Designing a nanobody against an Erysipelothrix DUF4911 protein

A loop phenylalanine, the first of two in a row, marks the site considered here on a DUF4911 domain-containing protein from Erysipelothrix. All structures and changes in binding below are computed rather than measured.

Target sequence, possibly one domain of the protein: MIQISSPLKRDFIKGLFEDYEVEGFVYTLEKEQGIKLIYSVNKPDQMDRAIRLFKDRIKESDLGRTLFFQVVEI

Starting nanobody: QVQLVETGGGLVQPGGSLRLSCTASGFISDDAVMTWYRQAPGKQRELVAVIFSIDNETNYTDSVRGRFTISRDNTKNMVYLQMNSLKPEDTAVYYCNVDDRPSWGQGTQVTVSS

Structure prediction before any mutation:
Amino acid sequence: MIQISSPLKRDFIKGLFEDYEVEGFVYTLEKEQGIKLIYSVNKPDQMDRAIRLFKDRIKESDLGRTLFFQVVEI
Amino acid sequence: QVQLVETGGGLVQPGGSLRLSCTASGFISDDAVMTWYRQAPGKQRELVAVIFSIDNETNYTDSVRGRFTISRDNTKNMVYLQMNSLKPEDTAVYYCNVDDRPSWGQGTQVTVSS
């Protein structure tokens, strides 16, 4: 499972991963809890790569480059 | 219910320092994300600093980066904001928050004036 914590713009972040695939990784929103979004990934044995690609997706966007967020495996 | 009490504000000259404290009462999970916001007169509340739960990773708005330091003490349910090199534009009421909850404390006034 991937946990992303972002005080701001959680709806924008969710939109970045709607109907999105990168290197065969697909992210599924499982739970939203306060400032935290919980995702599953279709390749849980490659979690380090999944997390890197998740962060890169946010940072490549104009708004996402300005966000304070943390992404961790849980 | 979580109650938040901000302390440590005051009047300080430009270039001075203050350390703000936030005491949280009630249950706070160890994985809570804690934040400082500020609100200047006539402006909207803005995010100043965040400390994330797992690695105590921190981030800051650009106008305070390098001058302010957020830290936390999980054993005491406290979060701090060390403010150095204060400027008149830092004048505001400062608020802490836990997980961006709608419950706010009264805040603590910081006034930077010669």

Numbering runs sequentially along each chain, following no antibody scheme. Substitutions are always in the nanobody, whose binding loops are CDR1, CDR2 and CDR3. Each mutant is made from and compared with the working design, the best so far. At first this is the starting nanobody, which cannot be placed reliably on the target, so its contacts are unknown.

1. What does I54T do in CDR2? It is predicted to be neutral and is not kept. T54 lies against target V72 and forms a backbone hydrogen bond to target Q70, but these contacts bring no clear advantage.

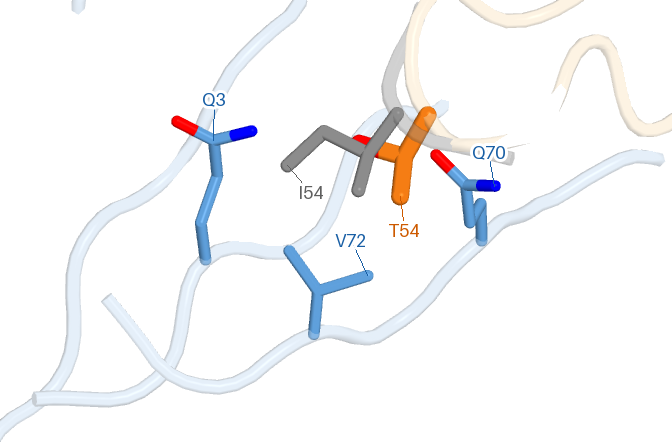
I54T is shown near target Q3, Q70 and V72, with the old side chain gray, the new one orange and target residues blue. Throughout, dashed lines are the polar contacts of just the one model drawn; some don't hold up in repeat predictions, and the text doesn't count them.

2. How does F52W+D100E fare, enlarging a CDR2 ring and lengthening a CDR3 acid? The predicted effect is neutral, and the working design stands. The mutant's placement is also uncertain, leaving no contacts to interpret.

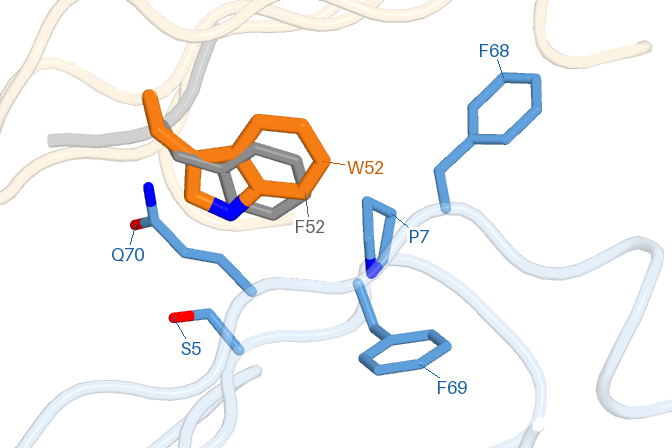
F52W is shown with target S5, P7, F68, F69 and Q70.

3. What about F52I+D55N, which removes a ring and a charge from CDR2? The pair is predicted to be deleterious and is dropped. No reliable complex emerges to explain why, and neither substitution can be singled out.

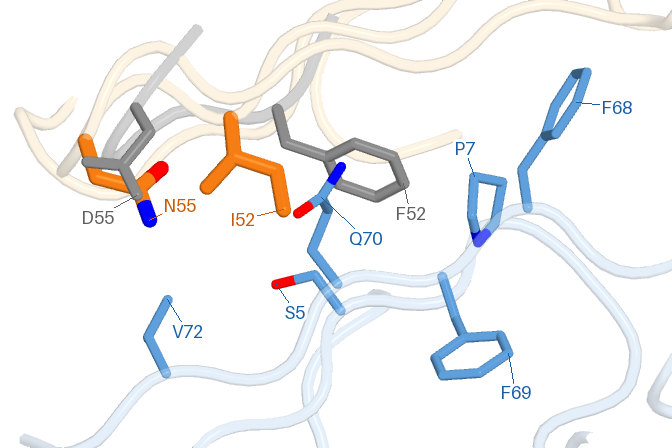
F52I+D55N appears with target S5, F68, F69, Q70 and V72.

4. What happens with I54R+D55N, which makes CDR2 more positive? This mutant is predicted to be beneficial and becomes the working design. R54 rests on target V72, while N55 hydrogen-bonds to target Q70. Arginine's long hydrocarbon stem plausibly suits valine, and two amides pair readily, but the credit belongs to the substitutions jointly.

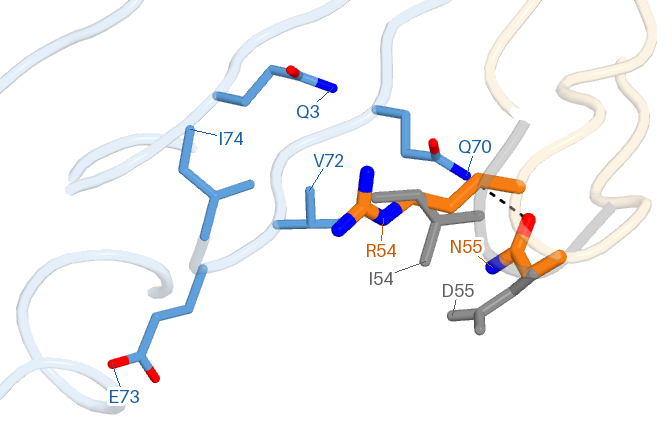
I54R+D55N is shown with target Q3, Q70, V72, E73 and I74.

5. F52 sits against target S5, F69 and Q70; what does F52E do? It is predicted to be strongly deleterious and is discarded. The nanobody loses its defined placement, probably because a carboxylate is costly to bury and cannot reproduce the ring's packing.

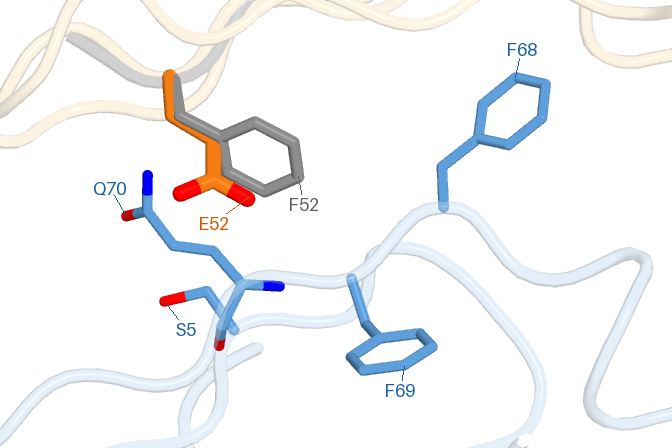
F52E is laid onto the earlier design's pose beside target S5, F68, F69 and Q70.

6. Does R101N matter, at a CDR3 position with no lasting target contact? It is predicted to be beneficial and is carried forward. N101 makes no lasting contact either, but binder D99 gains a salt bridge to target K36, and binder D100 settles against target G34 and I35. The bridges from binder D31 to target K36 and binder D100 to target R10 disappear. The effect may come indirectly from loop rearrangement.

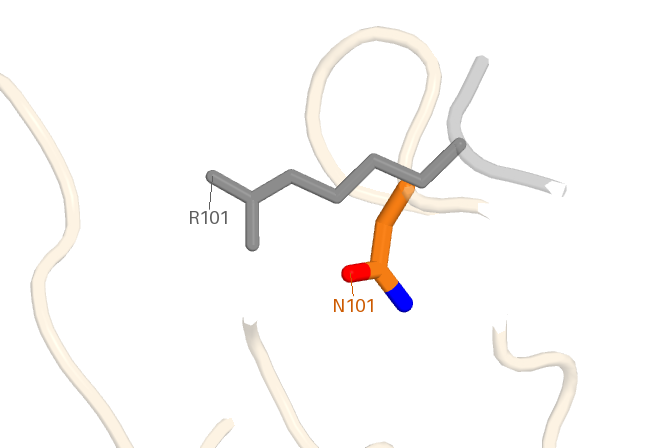
R101N is shown with no target residue close enough to draw.

7. E57 in CDR2 hydrogen-bonds to target Q70; what follows from E57Q? The substitution is predicted to be deleterious, so E57 stays. Q57 keeps that bond and adds another to the backbone of target F69, but the salt bridges revert to their arrangement before R101N, and binder D100 leaves target G34. The lost charge or this shift may outweigh the added bond.

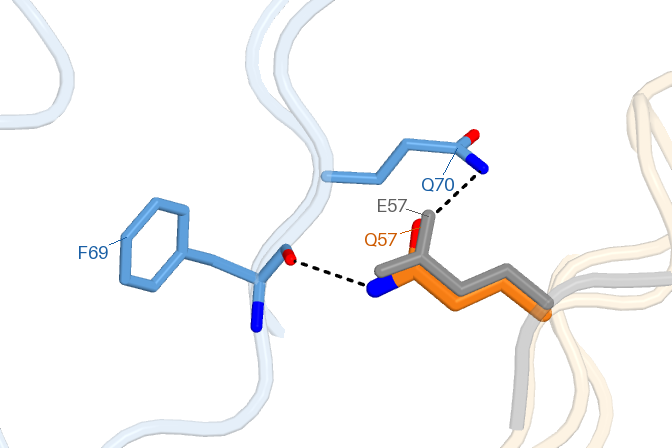
E57Q appears beside target F69 and Q70.

8. How does E57Y fare, replacing the same partner of target Q70 with a ring? The prediction is strongly deleterious, and it is set aside. Y57 only grazes target F69 and Q70. The shifts seen with E57Q recur, and binder D31 stops packing against target K36. Losing the hydrogen bond as well as the charge may explain the larger penalty.

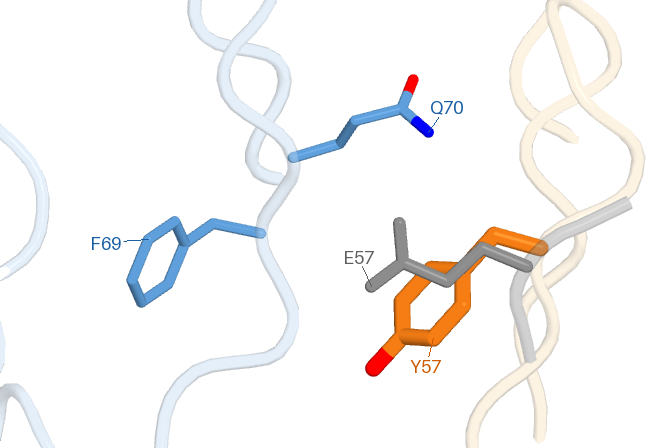
E57Y appears beside target F69 and Q70.

9. D99 in CDR3 forms a salt bridge with target K36; what does D99M do? It is predicted to be strongly deleterious, so D99 remains. The mutant has no dependable binding geometry. A short acid probably suits the lysine's surroundings, or the shape of CDR3, better than a long nonpolar chain.

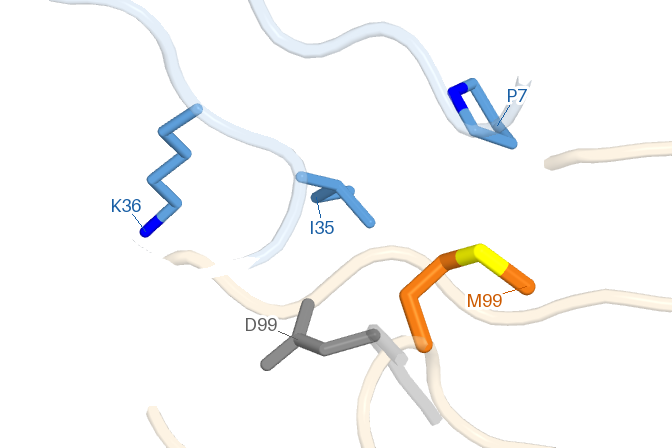
D99M is shown with target P7, I35 and K36.

10. What comes of N59Q+P102E, where N59 in CDR2 touches target F68 and P102 in CDR3 has no stable partner? The pair is predicted to be beneficial and joins the working design. Q59 still meets target F68 and now hydrogen-bonds to the backbone of target F69. E102 has no stable partner, and binder D99 loses its bridge to target K36. Glutamine's extra reach may help, although its effect cannot be separated from that of P102E.

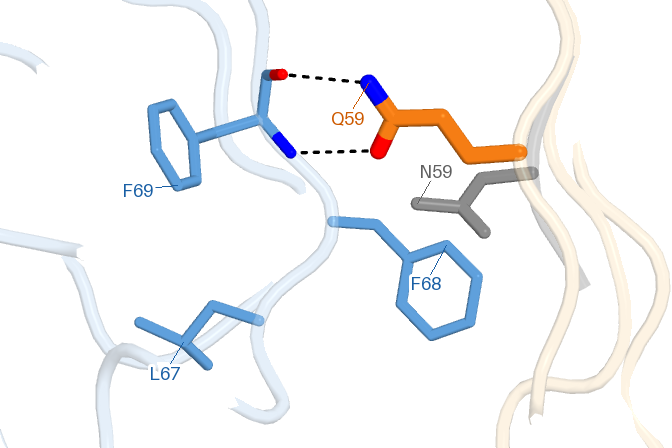
N59Q is shown with target L67, F68 and F69.

11. With F52 against target S5, F69 and Q70, and D100 against target G34 and I35, what does F52L+D100N do? A strongly deleterious effect is predicted, and neither substitution is kept. The placement becomes uncertain. Leucine may be a poor stand-in for a flat ring, but losing the acid could also contribute.

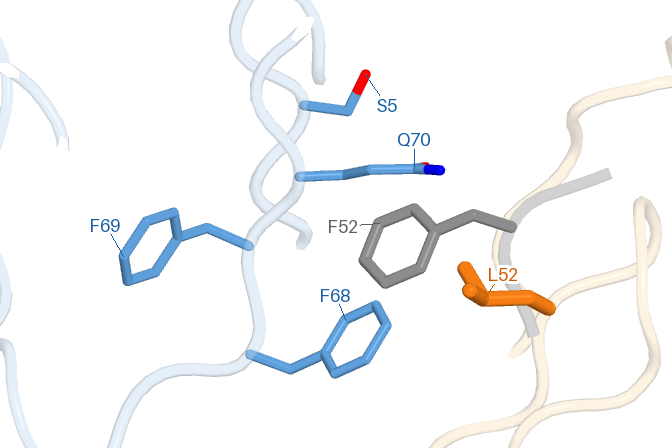
F52L appears with target S5, F68, F69 and Q70.

12. What if F52R alone replaces the ring beside target S5, F69 and Q70? This is predicted to be strongly deleterious and is dropped. As with F52E, no reliable complex emerges, suggesting that this patch prefers an uncharged ring to either charge.

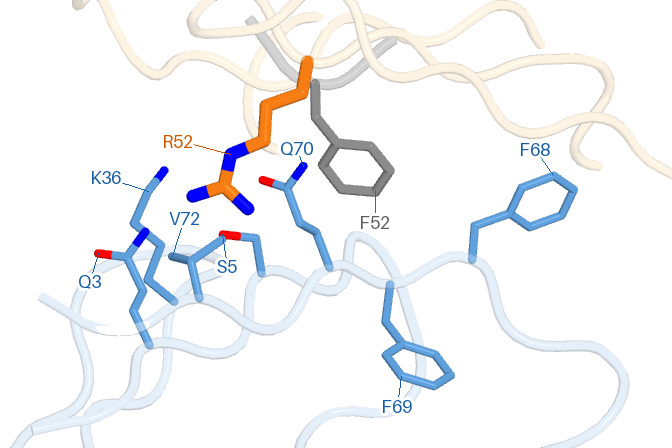
F52R is laid onto the earlier design's pose near target S5, F68, F69 and Q70.

13. D31 in CDR1 hydrogen-bonds to target Q3 and meets target K36 through packing and a backbone hydrogen bond, while Q59 engages target F68 and F69. How does D31N+Q59R fare? It is predicted to be strongly deleterious and is discarded. Yet both positions keep their contacts, and others appear: binder V50 touches target P7, binder R54 bonds to the backbone of target E73, and binder D99 again bridges to target K36. The contacts do not explain the result, though the added positive charge might.

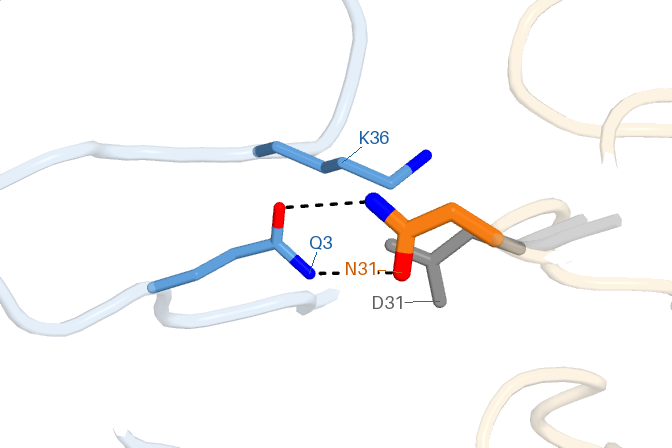
D31N is shown beside target Q3 and K36.

14. What does D100Y do where the aspartate lies against target G34 and I35? The predicted effect is strongly deleterious, so D100 stays. Y100 merely brushes target P7, R10 and I35, while binder D31 regains its salt bridge to target K36. The bulky ring probably cannot settle where the small acid does.

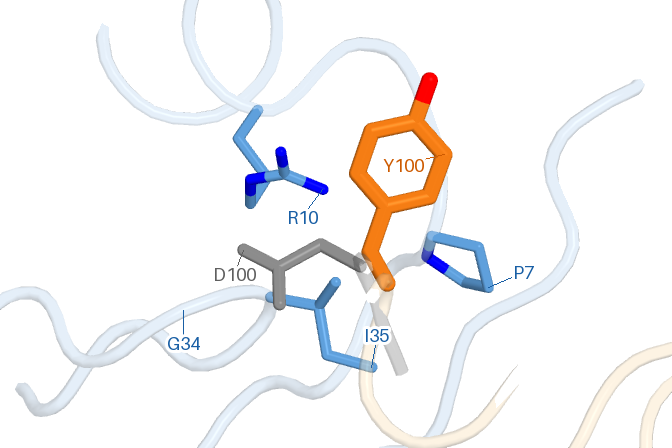
D100Y appears with target P7, R10, G34 and I35.

15. What happens when D31Y+Q59F puts rings at the positions contacting target Q3 and K36, and target F68 and F69, respectively? The mutant is predicted to be strongly deleterious and is set aside. It cannot be placed with confidence. Added bulk or lost hydrogen bonds at either position could be responsible.

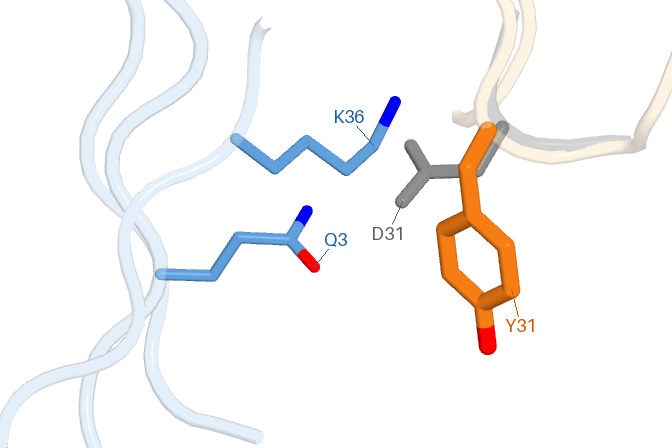
D31Y is laid onto the earlier design's pose beside target Q3 and K36.

16. D31 engages target Q3 and K36, and N55 bonds to target Q70; what follows from D31K+N55V? Together they are predicted to be strongly deleterious, and both are dropped. K31 retains only the backbone bond to target K36. V55 scarcely reaches target Q70, although binder R54 gains a backbone bond to it. Repulsion between lysines and valine's lack of a polar group are both plausible causes.

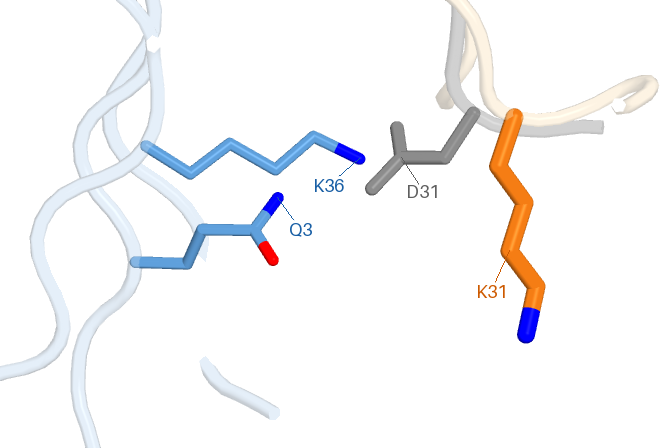
D31K is shown beside target Q3 and K36.

17. What does R54G do, removing the side chain that rests on target V72? It is predicted to be deleterious, so R54 remains. G54 has no lasting contact, and binder D31 loses its bond to target Q3 and its packing against target K36. Since threonine also reaches the valine, the cost may reflect lost packing and a looser loop more than a specific need for arginine.

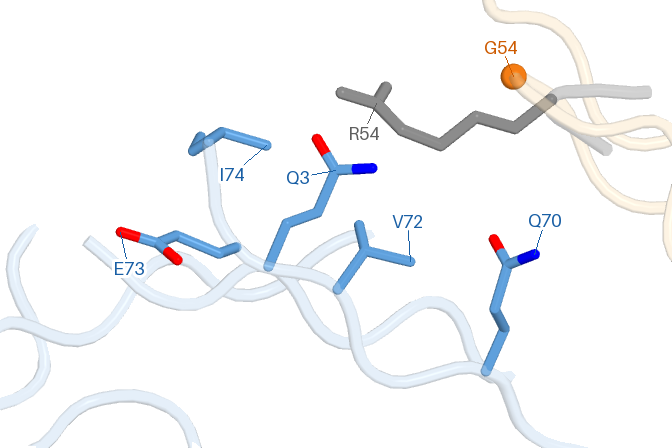
R54G appears with target Q3, Q70, V72, E73 and I74.

18. Does S53L matter, at a CDR2 position with no persistent target contact? It is predicted to be beneficial and enters the working design. L53 has no persistent contact either, so the contacts offer no explanation. Leucine might help shape the loop.

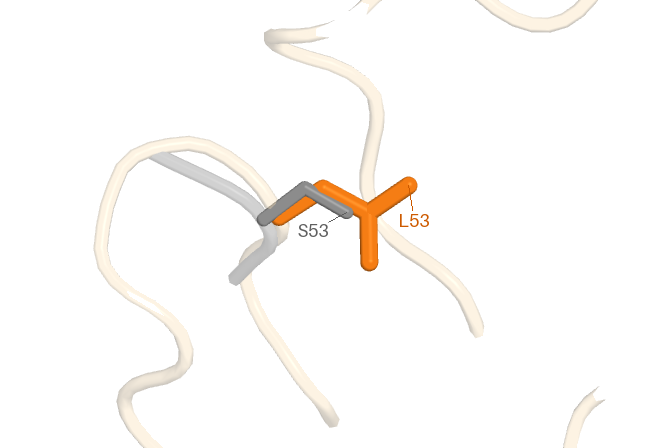
S53L is shown with no target residue close enough to draw.

19. With F52 touching target S5, F69 and Q70, and D100 touching target I35, how does F52L+D100M fare? It is predicted to be strongly deleterious and is not kept. No dependable placement remains. The resemblance to F52L+D100N casts suspicion on leucine, but both mutants also remove D100, so the cause is unresolved.

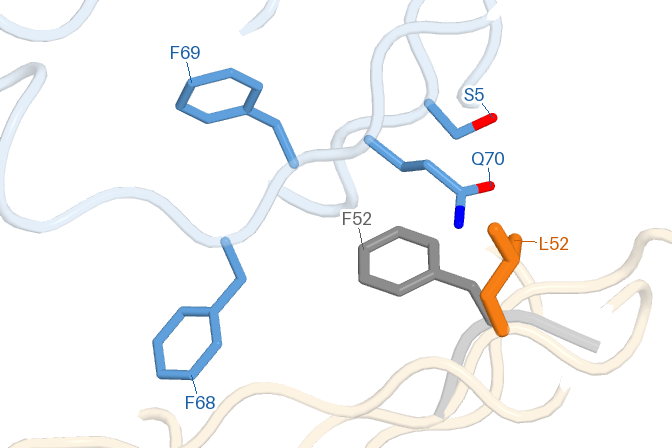
F52L is laid onto the earlier design's pose beside target S5, F68, F69 and Q70.

The best design overall carries S53L+I54R+D55N+N59Q+R101N+P102E. Its predicted binding is far better than that of the starting nanobody, and its interface is modelled with confidence.

Final sequence: QVQLVETGGGLVQPGGSLRLSCTASGFISDDAVMTWYRQAPGKQRELVAVIFLRNNETQYTDSVRGRFTISRDNTKNMVYLQMNSLKPEDTAVYYCNVDDNESWGQGTQVTVSS

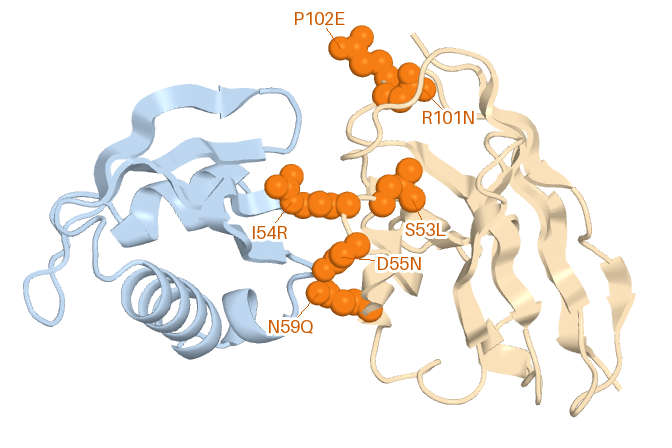
The whole final complex shows the target in pale blue and the nanobody in pale orange, with side chains that differ from the start as orange spheres.

Against this target, the predictions favor nonpolar packing bordered by hydrogen bonds. Binder F52 supplies a ring against target S5, F69 and Q70. Binder V50 and framework L47 cover target F68, with L47 also reaching target P7 and L8, while binder V33 meets target I35, though these three binder positions are untested. Position 54 appears to need a side chain that reaches target V72. The favored polar groups are an amide at binder 55 and an acid at binder 57 for target Q70, and glutamine at binder 59 for the backbone of target F69. Short acids are favored at binder 31, facing target Q3 and K36, and at binder 99 and 100, beside target I35. The evidence for positions 31, 55 and 59 comes only from paired substitutions.

In the binder, the predictions argue against a charge at 52, glycine at 54, and loss of the acids at 57, 99 and 100, especially to bulky or nonpolar residues. They also favor leucine at 53 and asparagine at 101, which apparently support the interface without forming part of it.